Editing an antibody Fv against a Flavobacteriales plasmid stabilization protein

The target is a plasmid stabilization protein from Flavobacteriales: MKIVWEDRALSDLKNAISFIKLQSPKNAEMVLEKLIKLSESLSNMPYKFPKEPVYNRENIRFVTKWSFKIIYQVENEMIIILRIFSIHQNPDKILE

The starting binder is an antibody Fv: VH: QVQLVESGGGVVQPGRSLRLSCAASGFTVSSYSMHWVRQAPGKGLEWVAVISGGDGITYSVDSVKGRFTISRDNSKNTLFLQMNSLRAEDTAVYYCAKDLYSGYELGVMDVWGQGTTVTVSS VL: QSVLTQPPSVSAAPGQKVTISCSGSSSNIAYRYVSWYQQLPGTAPKLLIYDNNKRPSGIPDRFSGSKSGTSTTLGITGLQTGDEADYYCGTFDLFYMEVVFGGGTKLTVL

Predicted starting complex, target first:
Amino acid sequence: MKIVWEDRALSDLKNAISFIKLQSPKNAEMVLEKLIKLSESLSNMPYKFPKEPVYNRENIRFVTKWSFKIIYQVENEMIIILRIFSIHQNPDKILE
Amino acid sequence: QVQLVESGGGVVQPGRSLRLSCAASGFTVSSYSMHWVRQAPGKGLEWVAVISGGDGITYSVDSVKGRFTISRDNSKNTLFLQMNSLRAEDTAVYYCAKDLYSGYELGVMDVWGQGTTVTVSS
Amino acid sequence: QSVLTQPPSVSAAPGQKVTISCSGSSSNIAYRYVSWYQQLPGTAPKLLIYDNNKRPSGIPDRFSGSKSGTSTTLGITGLQTGDEADYYCGTFDLFYMEVVFGGGTKLTVL
Repeated sequence: MKIVWEDRALSDLKNAISFIKLQSPKNAEMVLEKLIKLSESLSNMPYKFPKEPVYNRENIRFVTKWSFKIIYQVENEMIIILRIFSIHQNPDKILE
Repeated sequence: QVQLVESGGGVVQPGRSLRLSCAASGFTVSSYSMHWVRQAPGKGLEWVAVISGGDGITYSVDSVKGRFTISRDNSKNTLFLQMNSLRAEDTAVYYCAKDLYSGYELGVMDVWGQGTTVTVSS
Repeated sequence: QSVLTQPPSVSAAPGQKVTISCSGSSSNIAYRYVSWYQQLPGTAPKLLIYDNNKRPSGIPDRFSGSKSGTSTTLGITGLQTGDEADYYCGTFDLFYMEVVFGGGTKLTVL
């Protein structure tokens, strides 16, 4: 399966990594690598993680790593990364 | 037939501005990511900027942030690069390129123009 | 300095095979899709390979791409004098949020 990142997910990732860089550049690199690796692994058994309750669609799932919720859609032969959502944000902003 | 034609290059002094244009034909410019890539004399390719298909999200290389702006005019099917505060190190051939995709994270440049030359010298 | 590392030059005789390597990292080559571009002298670059190993229409099958870990390789078989050009690997880097190219490899056909 091909892994594709939507613009909002790239923006989320950029913002998350930029914030961590201010604290520790070494941690920013490690966090980026782990989030990318987890996202790329989603092509293996993509339905094993739970349905995302705000989207409430069978093909929209999520996985959590640290304070980040990776929201993705299973579509045809693709995994579409929709969001890298911080659990510290208001959940109503998920659909924005 | 898909085609890209750059224009607007020239010889300018440092600190001056230029606007590059890239006229597209055979496809809708807003349907794909569009790139500017430059190549200094005798050097390799350097990516400069992208505007994504659809929403028109832009990114640029750090060395040009605040000075260069990528944009498009969908009614003219034309891509632009506004270059302000030009420096000698901006001297290059500037290519516009069409992405195969509409997202900017894949970066697959399947069609290139022939380039327009910008020379920044005193 | 280039984020992606290529040898500055390679050479081989007509009819032979050559490979051109490109080394990157986990923020680019390992988890992103690689393209290869050919630039003949005095011309614009041309796409040879995309999505690691796919050829666009009109590119002969003697051009091939492969990827392993943080490295990618362009293979050219049946070398012709017309293959003498500069070759660039390219991909997206998720750390910098930029398209990055290798420094280029000049192929000489002797």

Binder residues are marked HC (heavy chain) or LC (light chain), and unmarked residues are the target's. Numbering is sequential along each chain.

The site spans a strand running from K2 to W5 and a helical surface where hydrophobic L10, L13, I17, L32 and I36 mix with charged residues. The HC loops start out around K2, W5, D7 and L10, while the LC loops cover the helices and also reach the strand. All structures and outcomes here are computed predictions, not laboratory measurements. Each round edits the baseline, the best design so far.

1. If LC F95W is introduced, binding is predicted to improve greatly. In CDR-L3, phenylalanine rests against I17, K21, E29 and L32. Tryptophan keeps these and adds A28, so its larger ring probably fills this helical patch better. It joins the baseline.

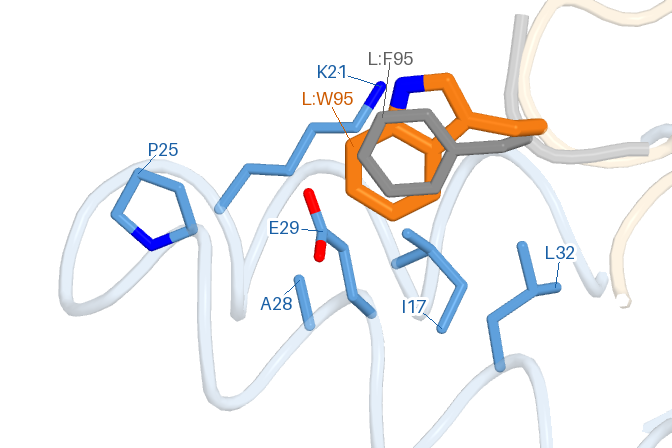
LC F95W, with the old side chain gray and the new one orange, beside target I17, K21, A28, E29 and L32 in blue. The close-ups each come from a single predicted structure, whose polar contacts are dashed; the description keeps to bonds found in a majority of the models.

2. HC I57E/Y104N/E105F with LC Y31H makes for a much worse predicted binder. The original residues touch W5, D7, L10, I36, K37 and E40. The variant cannot be placed reliably on the target, so contacts cannot explain the loss.

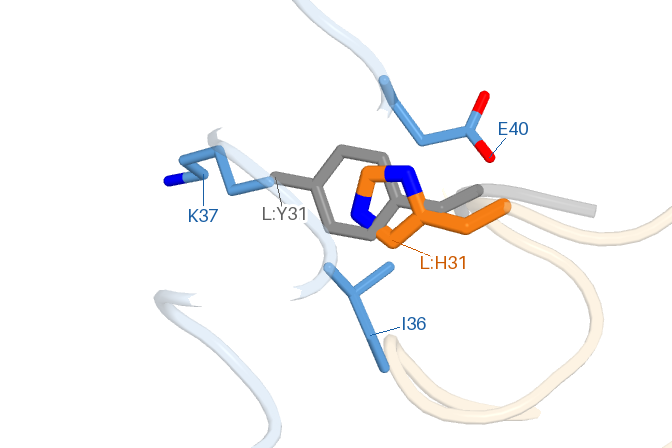
LC Y31H with target I36, K37 and E40.

3. With LC Y33Q, binding is expected to fall below the baseline. This CDR-L1 tyrosine lies against K2 and hydrogen bonds to the I3 backbone. Glutamine holds no lasting contact, suggesting that a polar group needs the ring's reach and surface here.

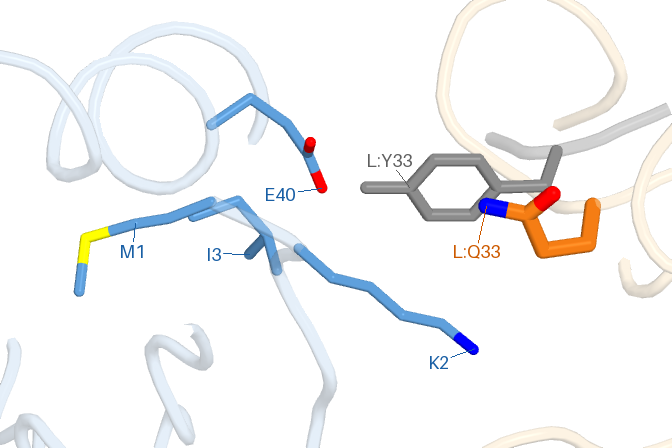
LC Y33Q with target K2, I3 and E40.

4. Assuming the binder acquires HC Y104M, the modelled complex is about as stable as before. Methionine in CDR-H3 touches D7 and L10 just as tyrosine does, so the ring seems dispensable. The baseline keeps tyrosine.

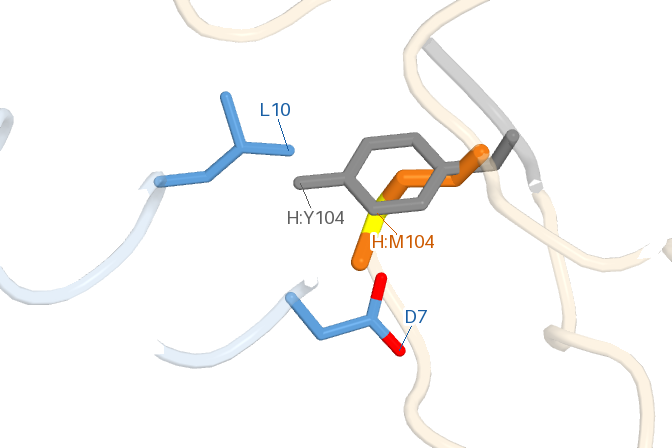
HC Y104M with target D7 and L10.

5. Following HC S33A/E105Q and LC R32Q/W95F, the predicted complex is far less stable. HC Q105 trades a hydrogen bond to the W5 backbone for one to K2. LC Q32 loses arginine's salt bridge with E40 and its bond to the I3 backbone. LC position 95 also returns to the ring that fared worse in round 1, so several losses may add up.

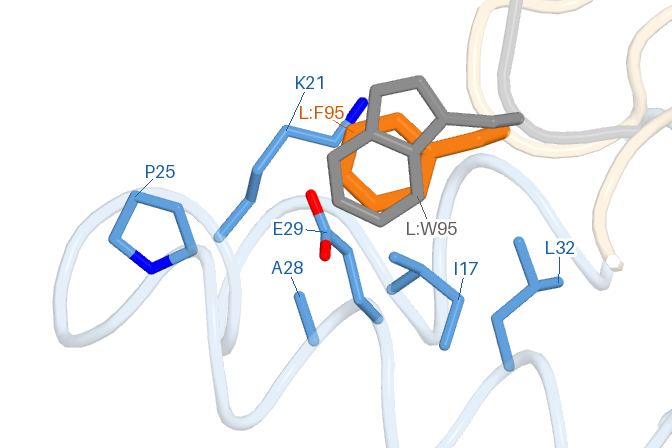
LC W95F with target I17, K21, A28 and L32.

6. If HC Y104K and LC M97F go in together, predicted binding improves greatly. The lysine leaves D7 and L10 for I80, while the CDR-L3 phenylalanine keeps L13 and K14 but releases L10. Elsewhere, HC Y59 reaches K14, the backbones of HC G103 and LC W95 gain hydrogen bonds to D7 and K21, and LC R32 loses its salt bridge. The interface may be settling into a better fit, though neither edit can take sole credit. Both carry forward.

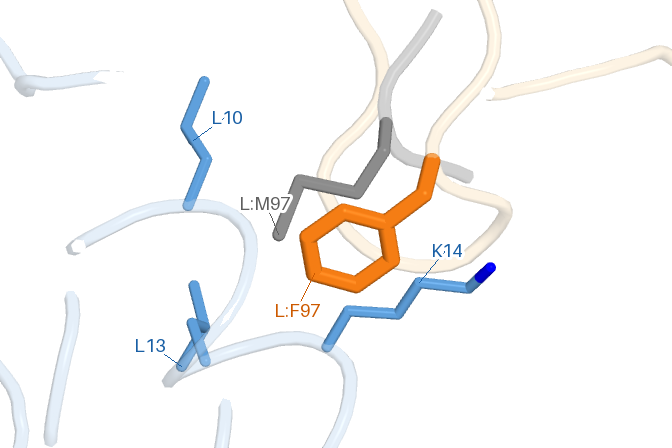
LC M97F with target L10, L13 and K14.

7. HC E105Q alone makes for a much worse binder in the prediction. This CDR-H3 glutamate sits against V4 and hydrogen bonds to the W5 backbone, whereas glutamine only grazes K2 and V4. In this version of the loop, the carboxylate appears to secure the strand.

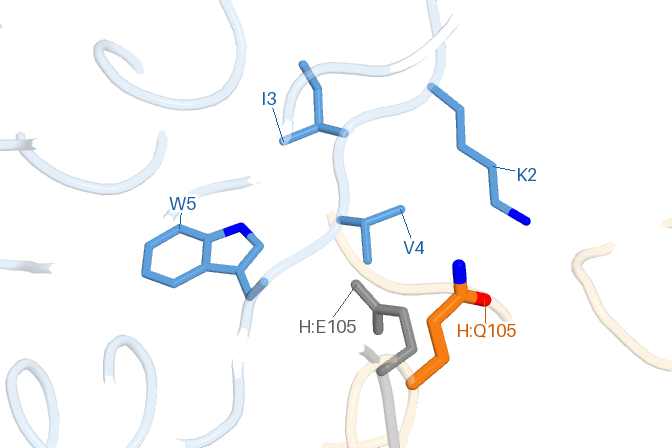
HC E105Q with target K2, V4 and W5.

8. With HC Y59W/Y101F and LC Y33E/W95Y, binding is expected to drop sharply. HC W59 shifts from K14 to D7 and L10, and HC F101 gives up a faint contact with K2. LC E33 loses the I3 backbone bond, LC Y95 loses I17, and unedited HC E105 loses its bond to W5. A looser hold on the strand is one plausible cause.

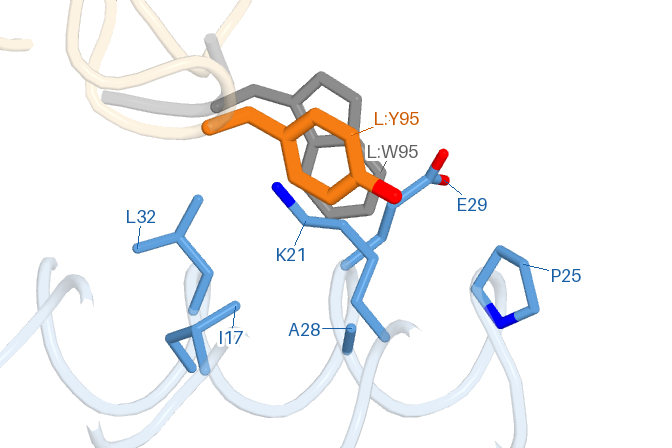
LC W95Y with target I17, K21, A28 and L32.

9. Assuming HC K104R is made, the complex is predicted to be about as stable as before. Arginine keeps I80 and also touches E6, but the extra contact brings no clear benefit. Lysine stays.

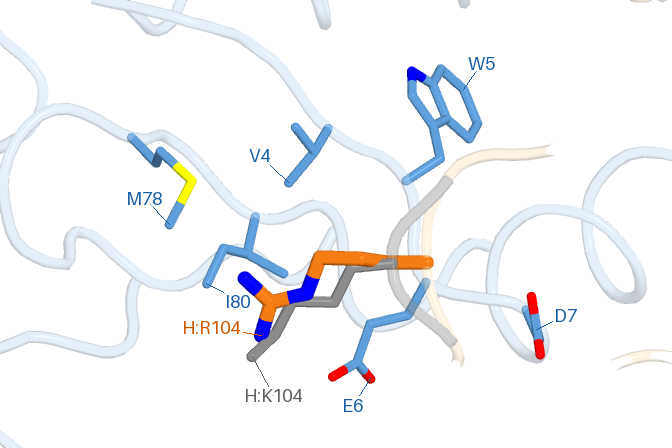
HC K104R with target E6 and I80.

10. Following LC Y31E/R32Q, the modelled complex is far less stable. In CDR-L1, the tyrosine covers I36, K37 and E40, while the arginine only brushes W5 and L10. No dependable arrangement emerges for the variant, so repulsion between the new glutamate and E40 is only a guess.

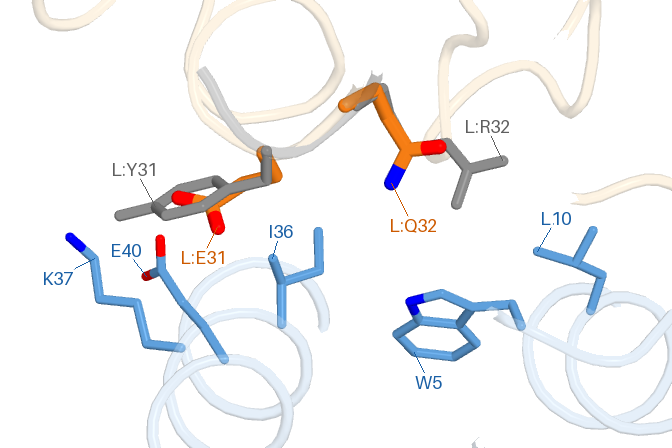
LC Y31E/R32Q with target W5, L10, I36, K37 and E40.

11. If LC Y31F/W95Y is introduced, binding is predicted to weaken. LC F31 keeps I36 but exchanges K37 and E40 for E33, and LC Y95 again misses I17. The missing hydroxyl at the first position, the smaller ring at the second, or both could be responsible.

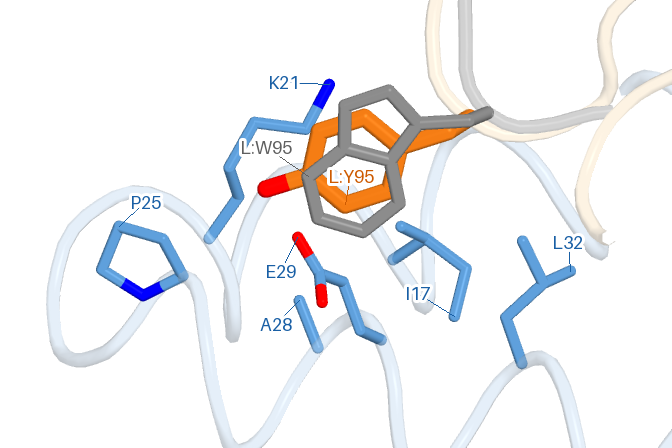
LC W95Y with target I17, K21, E29 and L32.

12. HC S33A/S52T/K104R/E105Q makes for a better predicted binder. HC R104 keeps I80 and adds a salt bridge with E6. HC Q105 hydrogen bonds to K2 and now holds the W5 backbone through its own backbone, which may explain why the edit that hurt in round 7 is acceptable here. In CDR-H2, HC T52 rests against D7 where serine made a hydrogen bond, and HC position 33 stays out of steady contact. All four carry forward, with no single edit shown to be responsible.

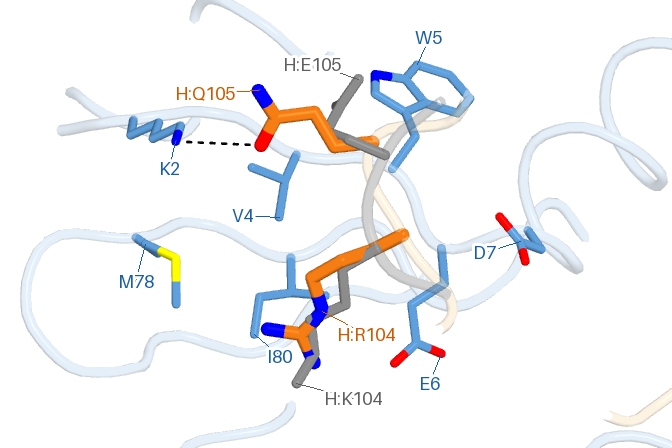
HC K104R/E105Q with target K2, W5, E6 and I80.

13. With HC I57Q/R104V and LC Y33V/W95I, binding is expected to fall far below the baseline. The edits remove the side chains that pair with E6, bond to I3 and cover the patch around A28. Those losses probably matter, but the new structure is too uncertain to interpret.

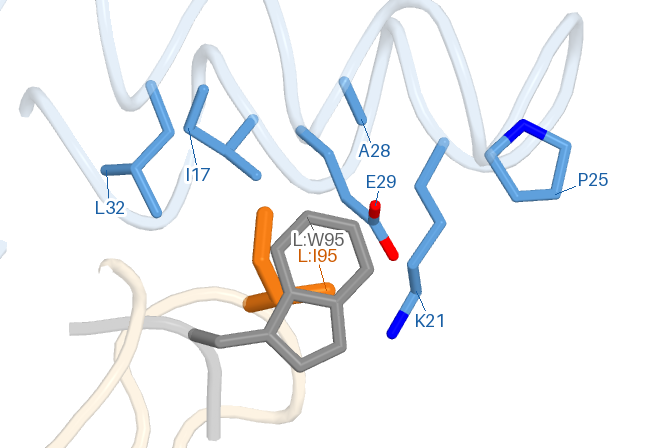
LC W95I with target K21, A28, E29 and L32.

14. Assuming the binder acquires HC I57Y, computed stability stays about the same. This CDR-H2 isoleucine touches S11, and tyrosine extends to D7 and R8 as well. Again, wider contact brings no clear gain, and isoleucine stays.

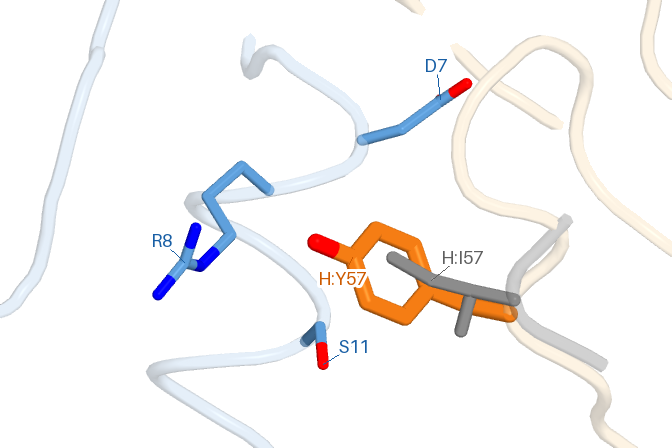
HC I57Y with target D7, R8 and S11.

15. Following HC T52S/R104Y and LC W95F/F97M, the predicted complex is far less stable. These reversions shift the binder on the target. HC S52 loses D7, HC Y104 gives up I80 and the E6 salt bridge, LC F95 touches only I17 and L32, and LC M97 leaves L13 and K14 for L10. Their separate costs are unknown.

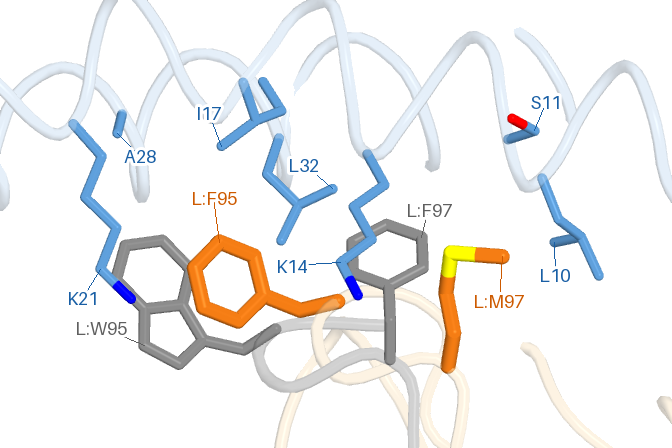
LC W95F/F97M with target L10, K14, I17, K21 and L32.

16. If HC R104K and LC Y31W/Y33N/F97L are introduced, predicted binding weakens greatly. The lysine touches E6 without a salt bridge. LC W31 slides from K37 and E40 toward L32 and E33, LC N33 lets go of K2 and I3, and LC L97 loses L13. Round 3 suggests that removing LC Y33 contributes.

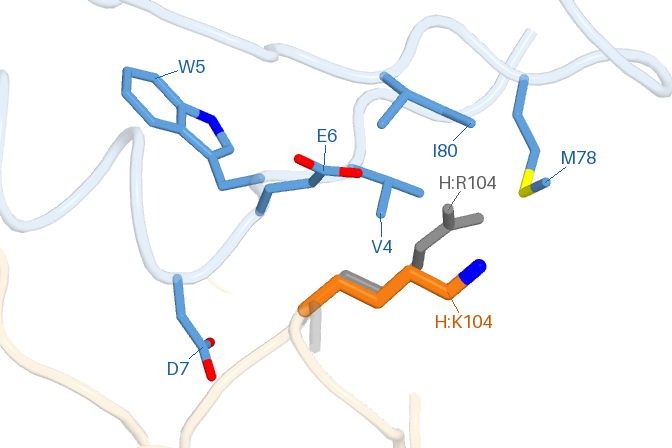
HC R104K with target V4, E6, D7 and I80.

17. HC I57D/R104Q with LC R32F/F97E makes for a much worse predicted binder. The edits remove the charge paired with E6 and put an acid where a ring met L13 and K14. Either could hurt, but there is no trustworthy structure to check.

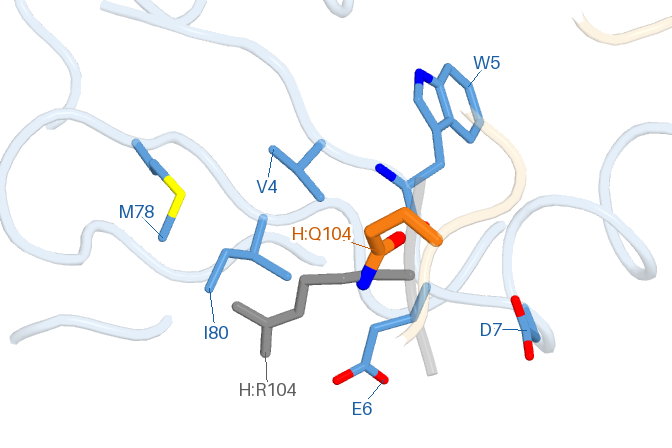
HC R104Q with target E6, D7 and I80.

The best design comes from round 12. It carries HC S33A/S52T/Y104R/E105Q and LC F95W/M97F, has a confidently modelled interface, and is predicted to bind far better than the start.

Its sequence is: VH: QVQLVESGGGVVQPGRSLRLSCAASGFTVSSYAMHWVRQAPGKGLEWVAVITGGDGITYSVDSVKGRFTISRDNSKNTLFLQMNSLRAEDTAVYYCAKDLYSGRQLGVMDVWGQGTTVTVSS VL: QSVLTQPPSVSAAPGQKVTISCSGSSSNIAYRYVSWYQQLPGTAPKLLIYDNNKRPSGIPDRFSGSKSGTSTTLGITGLQTGDEADYYCGTFDLWYFEVVFGGGTKLTVL

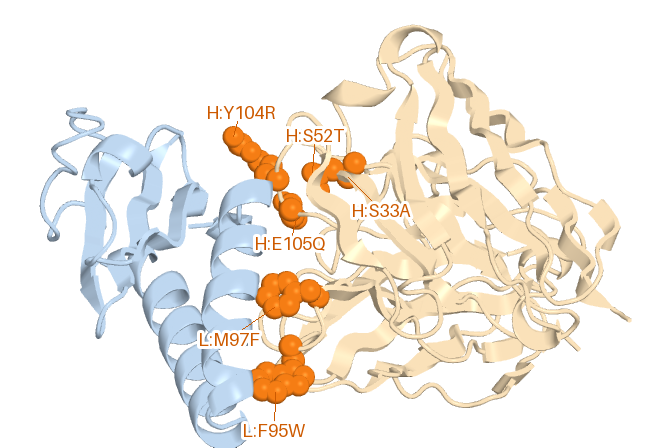
The final complex, with the target pale blue, the binder pale orange and side chains that differ from the start as orange spheres.

On this target's helices, the predictions favor aromatic side chains. The clearest case is tryptophan at LC 95, over K21, A28, E29 and L32. Phenylalanine at LC 97 against L13 and K14, and tyrosine at LC 31 against I36, K37 and E40, are supported only by combined edits.

Along the strand, they favor hydrogen bonds to the target's backbone, from LC Y33 to I3 and from HC 105 to W5. Glutamate supplies the latter, while glutamine is favored only alongside HC A33, T52 and R104. HC 104 tolerates several long side chains, with arginine able to reach both I80 and E6. HC 57 accepts isoleucine or tyrosine.

The predictions argue against shrinking LC W95, replacing LC Y33 or giving up the strand's hydrogen bonds. Every variant with a newly introduced acidic residue also fares much worse, though each carries other edits too.